The target was large ribosomal subunit protein uL29 from Pseudomonadota. The site lay mostly on helices near either end of its sequence, where charged and polar side chains mixed with hydrophobic ones.

Target sequence: MKASDLREKAVAELEQELVALRKEQFNLRMQMGSGQGVRPHLFNEARKNIARVKTVIAEKQQASKAS

Starting antibody Fv: VH: EVQLVESGGGLVQPGGSLRLSCAASGFDIDDDSIHWVRQAPGKGLEWVARILPGFDLINYADSVKGRFTISADTSKNTAYLQMNSLRAEDTAVYYCARRYVGGRIFGLDYWGQGTLVTVSS VL: DIQMTQSPSSLSASVGDRVTITCRASQDIGSFLAWYQQKPGKAPKLLIYSASSLQSGVPSRFSGSGSGTDFTLTISSLQPEDFATYYCQQTRIYPWTFGQGTKVEIK

Computed backbone of the complex, before any changes:
């Protein structure tokens, strides 16, 4: 998930990505709590992608304010 | 079924305050965006504010920034619009509306019935 | 902010007529355009999202087209229940702005 691709998206699209990523993290946590195996890199990828999307939303909100 | 019910409208003097409530049912507001849209008598629609409570993402129209505050209490499944320093031009029916974030519907798919705010001396 | 301009402000038409309403954005909004119908005393109802996608439960006589800055809502055969005011809204950049509305009156 590249920051340049995220910058092309509308905030509403980025919000859809955030909700989807949070749901993914919840599902991974439920698997861990049930004793199912969890792949650590999937947790890390979801966390990194949430941070990337939040950063891009913050950039767009700051750019909108300047306009 | 999805429902939104506004309350808290009324008559208030200029400079006064009101808090509007938007009680949601049939969905979890933590995962969706809640918007306030107003309509002055005989006029068109004006977007006011929105919140995505799960990520605390908030935006305001320029006409209300610094005077209005949107918030949510997800335990009550309710959004709020605190309106301070009210002006005559804030007189309107205030609707709350949902944007379903989980799908690709980029619009406001469910609306409440509206609550009237009258700002008059 | 993105300004949305609708045309016409009002129109009169007969049942069965093809009705076209246009909406112009002050800058490129891609396909991030919604259309709403509002009847007197009621909340608006979503008709079209993403410029051309029909919302569930909306009759197929409603259609939307356009991208970029120029958009059109079409009612292929006007019905008595379509007497209403129609609004476009851009949904690309906050604040999400509405057009000024088009009142459709049935003769």

All structures and binding outcomes here were predicted by computer, not measured. Numbering is sequential along each chain.

At the start, heavy Asp30 and Asp31 formed salt bridges with target Arg22, as did heavy Arg50 and Arg99 with target Glu15. Heavy Phe55 and Val101 covered the area around target Val19, while heavy Phe106 and light Phe32 lay against target Glu13.

## Trial 1

With heavy Gly102Ala and light Phe32Trp, computed binding went up. In CDR-H3, Ala102 gained a backbone hydrogen bond to target Gln16, perhaps because alanine restricts the loop more than glycine. The larger light-chain ring still covered target Ala10 and Glu13, although heavy Arg104 lost its salt bridge to that glutamate. Neither change was tested alone, and both entered the incumbent, the best design so far.

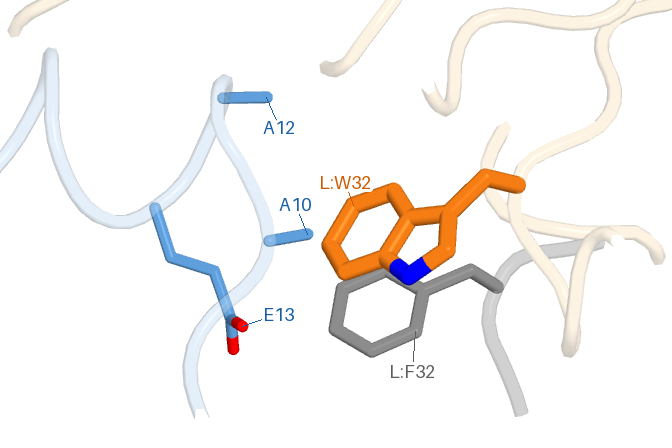
Light Phe32Trp beside target Ala10, Ala12 and Glu13, with the old side chain gray, the new one orange and target residues blue. Here and below, any dashes link polar atoms that lie close in one sampled model; only those that persist from model to model count as bonds in the text.

## Trial 2

Heavy Phe106Tyr with light Gly30Arg was computed to be unfavorable. The tyrosine kept target Ala12 and added Glu13, and the arginine hydrogen-bonded to the backbone of target Glu8. Losses elsewhere, including backbone hydrogen bonds to target Gln16 and Lys54, may have outweighed these gains.

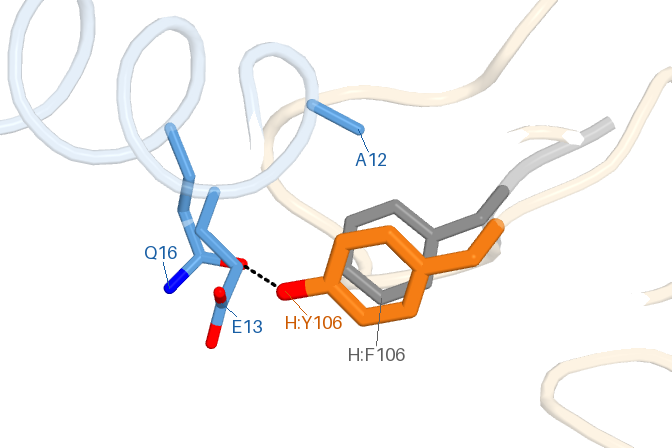
Heavy Phe106Tyr near target Ala12, Glu13 and Gln16.

## Trial 3

After heavy Arg99Asn and light Trp32Arg, predicted affinity fell sharply. In the incumbent, heavy Arg99 engaged target Ala12 and Glu15, and light Trp32 covered target Ala10 and Glu13. The variant could not be placed reliably, so no new contacts were available to explain the drop.

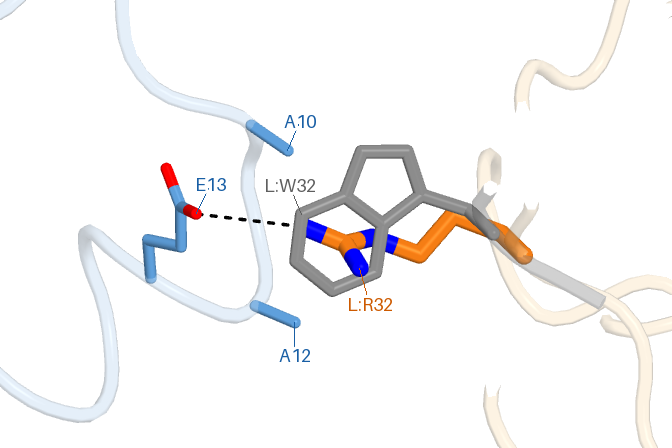
Light Trp32Arg with target Ala10, Ala12 and Glu13.

## Trial 4

Heavy Val101Ser and Arg104His made the modelled interface deteriorate. Valine had rested on target Glu15 and Val19, whereas the smaller, polar serine only grazed Gln16 and Val19. Heavy position 104 stayed peripheral, so lost nonpolar packing seemed the likelier cause.

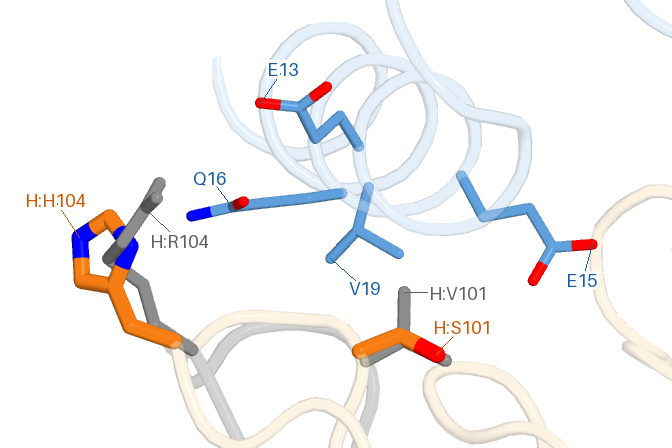
Heavy Val101Ser and Arg104His near target Glu13, Glu15, Gln16 and Val19.

## Trial 5

With heavy Phe55Trp and Asn59Glu, both in CDR-H2, computed binding went down. Tryptophan retained target Leu18, Arg22 and Ile50, but lost phenylalanine's Val19 contact and backbone hydrogen bond to Lys54. The new glutamate settled against target Gln61. The bulkier ring may have fitted its hydrophobic patch less well.

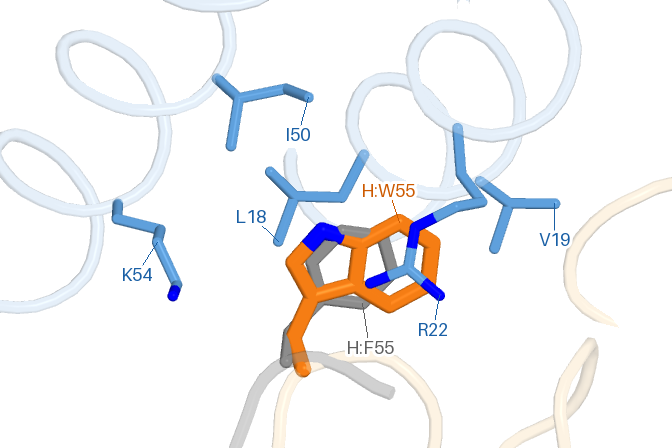
Heavy Phe55Trp among target Leu18, Val19, Arg22, Ile50 and Lys54.

## Trial 6

Heavy Leu52Val plus Phe106Leu was computed to be strongly unfavorable. The valine still met target Glu15, and the new leucine touched target Ala12 and Glu13. Heavy Ala102 lost its bond to target Gln16. Smaller side chains may have filled the space poorly, but the contacts did not explain so large a loss.

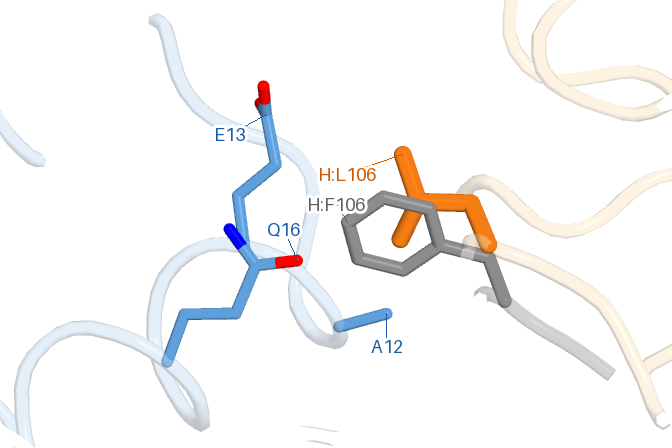
Heavy Phe106Leu beside target Ala12, Glu13 and Gln16.

## Trial 7

Heavy Arg99Ile and light Ile93Arg came next, and predicted affinity fell. The heavy change removed a hydrogen bond to the backbone of target Ala12 and a salt bridge to Glu15. The light change, in CDR-L3, gave up packing against target Lys60, Gln61 and Ser64, possibly because that lysine repelled arginine. Neither replacement found a lasting partner.

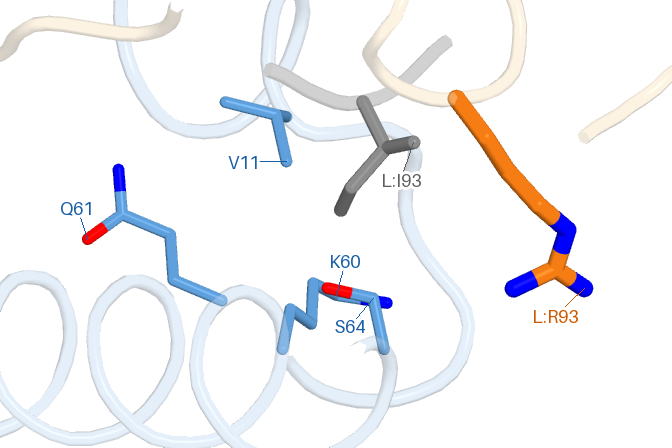
Light Ile93Arg with target Val11, Lys60, Gln61 and Ser64.

## Trial 8

On combining heavy Asn59His with light Ile93Phe and Tyr94Val, the modelled interface deteriorated badly. Histidine hydrogen-bonded to target Gln61, but the light-chain pair, which had spanned target Val11, Lys60, Gln61 and Ser64, now reached only Ser64. That narrower footprint probably cost more than histidine added.

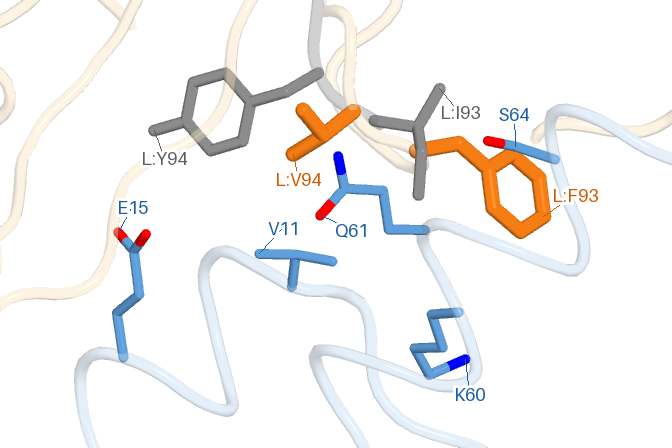
Light Tyr94Val and Ile93Phe near target Val11, Lys60, Gln61 and Ser64.

## Trial 9

Heavy Asp31Met, Arg50Gln and Phe55Trp sent computed binding down. Methionine merely leaned on target Arg22 and glutamine scarcely reached target Glu15, so each neutral replacement forfeited a salt bridge. Tryptophan again missed target Val19. Any of these losses could have contributed.

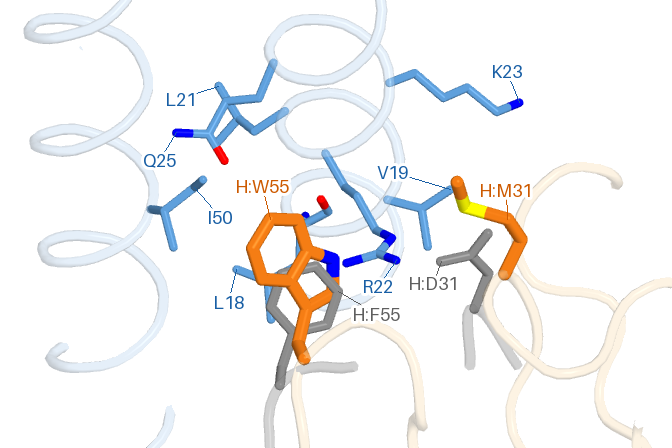
Heavy Phe55Trp and Asp31Met around target Leu18, Val19, Arg22 and Ile50.

## Trial 10

With heavy Leu57Tyr, Gly103Thr and Arg104Tyr, predicted affinity fell steeply. The leucine had sat loosely by target Glu15, Leu18, Lys54 and Ile57, and the other residues by target Gln16. Crowding was conceivable, but the variant's placement was too uncertain to tell.

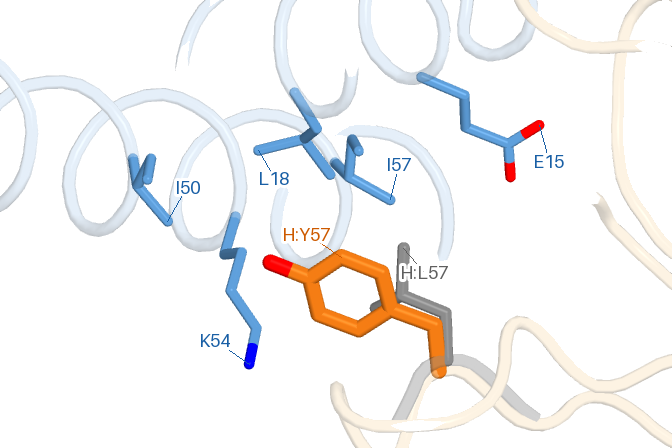
Heavy Leu57Tyr, overlaid on the incumbent's pose, with target Glu15, Leu18, Ile50, Lys54 and Ile57.

## Trial 11

Together, heavy Asp30Glu, Pro53Ala and Arg99Val were computed to be highly unfavorable. None of the new residues held steady contact. Target Arg22 lost its salt bridges to heavy positions 30 and 31, even though glutamate preserved the charge, and valine did not replace arginine at target Ala12 and Glu15. Removing proline may also have loosened CDR-H2.

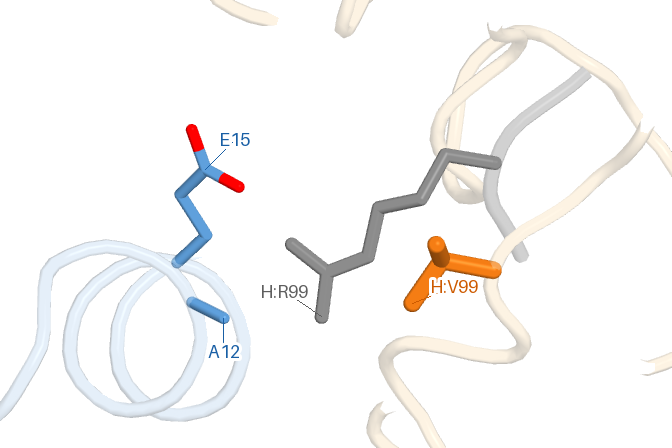
Heavy Arg99Val with target Ala12 and Glu15.

## Trial 12

Following heavy Val101Asn and light Ile93Asp, computed binding went down markedly. Asparagine gained a backbone hydrogen bond to target Gln16 but left Glu15. Aspartate kept none of isoleucine's packing, and neighboring light Tyr94 lost its backbone bond to target Gln61. Both changes made a hydrophobic contact residue polar, a plausible source of the loss.

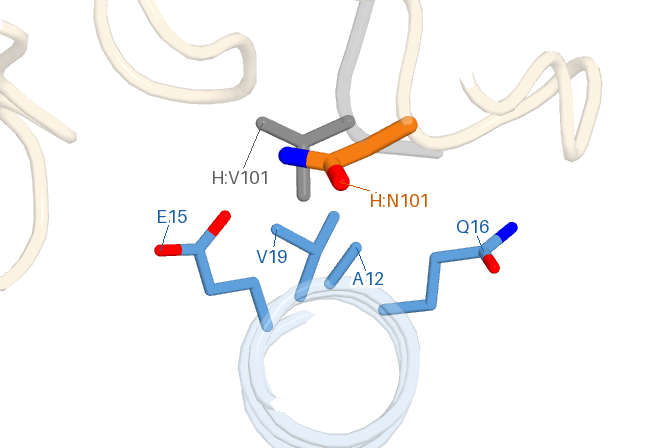
Heavy Val101Asn near target Ala12, Glu15, Gln16 and Val19.

## Trial 13

With heavy Asn59Tyr and Arg104Tyr plus light Trp32Arg, the modelled interface deteriorated. The tyrosines lay against target Gln61 and Gln16, respectively. Light Arg32 exchanged ring packing at target Ala10 and Glu13 for a Glu13 salt bridge, perhaps a poor trade where water competes for charges. Heavy Asp31 also lost its pairing with target Arg22.

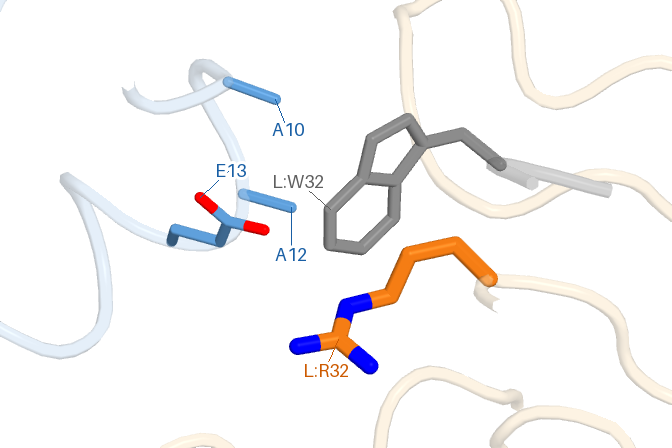
Light Trp32Arg beside target Ala10, Ala12 and Glu13.

## Trial 14

After heavy Asp31Leu, Arg99Thr and Gly103Ser, predicted affinity rose. Leucine traded a salt bridge with target Arg22 for hydrophobic contact with Val19, while threonine relinquished target Ala12 and Glu15. Heavy Ser103 and Val101 took over backbone hydrogen bonding to target Gln16 from heavy Ala102. The new packing and bonds apparently outweighed the lost charge pairs, though no single change could be credited. This variant became the incumbent.

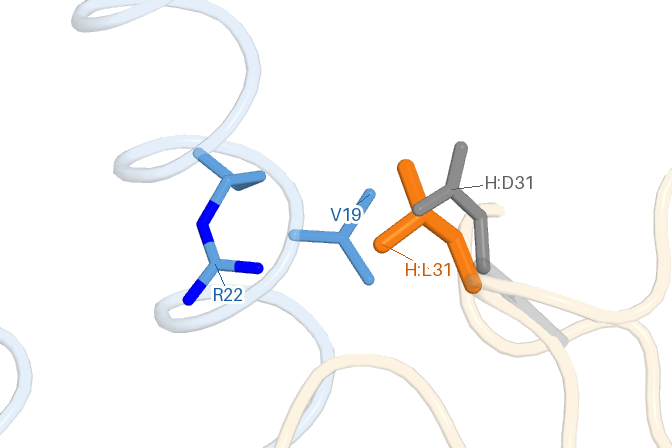
Heavy Asp31Leu with target Val19 and Arg22.

## Trial 15

Heavy Asn59Tyr and Ala102Arg with light Tyr94Leu drove computed binding far down. Arginine reached target Val19 but, unlike alanine, brought a positive charge close to target Lys23, suggesting repulsion. At target Gln61, heavy Tyr59 added packing, while light Leu94 kept only the backbone hydrogen bond.

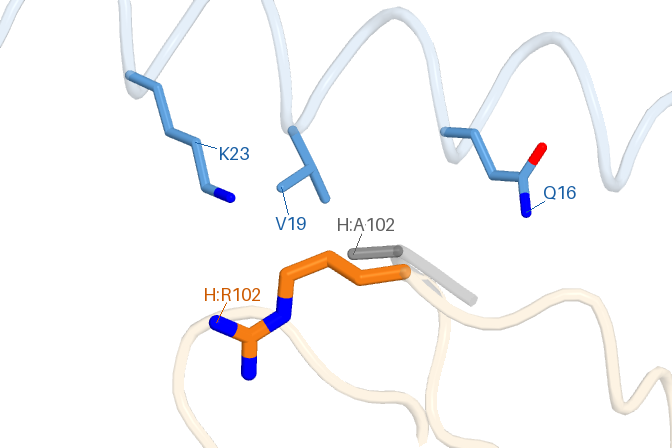
Heavy Ala102Arg near target Gln16, Val19 and Lys23.

## Final design

The best design came from trial 14 and carried heavy Asp31Leu, Arg99Thr, Gly102Ala and Gly103Ser with light Phe32Trp. Its predicted affinity was far above the starting design's, and its interface was modelled with confidence.

Final sequence: VH: EVQLVESGGGLVQPGGSLRLSCAASGFDIDLDSIHWVRQAPGKGLEWVARILPGFDLINYADSVKGRFTISADTSKNTAYLQMNSLRAEDTAVYYCARTYVASRIFGLDYWGQGTLVTVSS VL: DIQMTQSPSSLSASVGDRVTITCRASQDIGSWLAWYQQKPGKAPKLLIYSASSLQSGVPSRFSGSGSGTDFTLTISSLQPEDFATYYCQQTRIYPWTFGQGTKVEIK

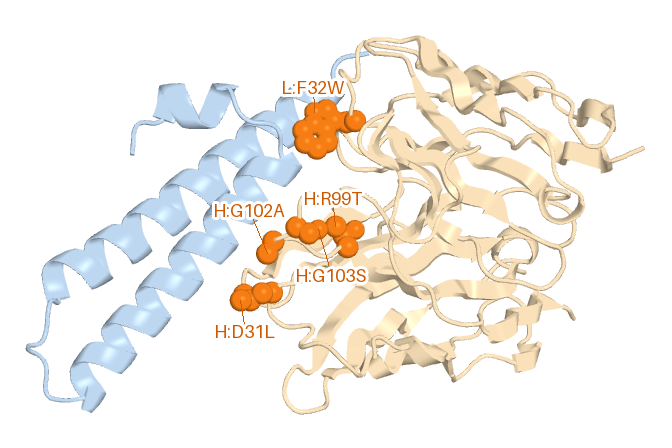
The final complex, with the target pale blue, the binder pale orange and side chains differing from the start as orange spheres.

## What the predictions favored

Because changes came in groups, preferences at single positions remained inferences. The predictions favored hydrophobic cover around target Leu18 and Val19, supplied by heavy Leu31, Phe55 and Val101. They also favored aromatic rings at heavy 106 and light 32 around target Ala12, and light Ile93 and Tyr94 against target Gln61. Polar support came from heavy Arg50 pairing with target Glu15 and from backbone hydrogen bonds between compact CDR-H3 residues and target Gln16. Salt bridges from heavy 30, 31 and 99 were dispensable in the final combination.

The predictions argued against polar residues at heavy 101, charges at light 93, arginine at light 32, tryptophan at heavy 55, shrinking heavy 52 and 106 together, and positive charge beside target Lys23.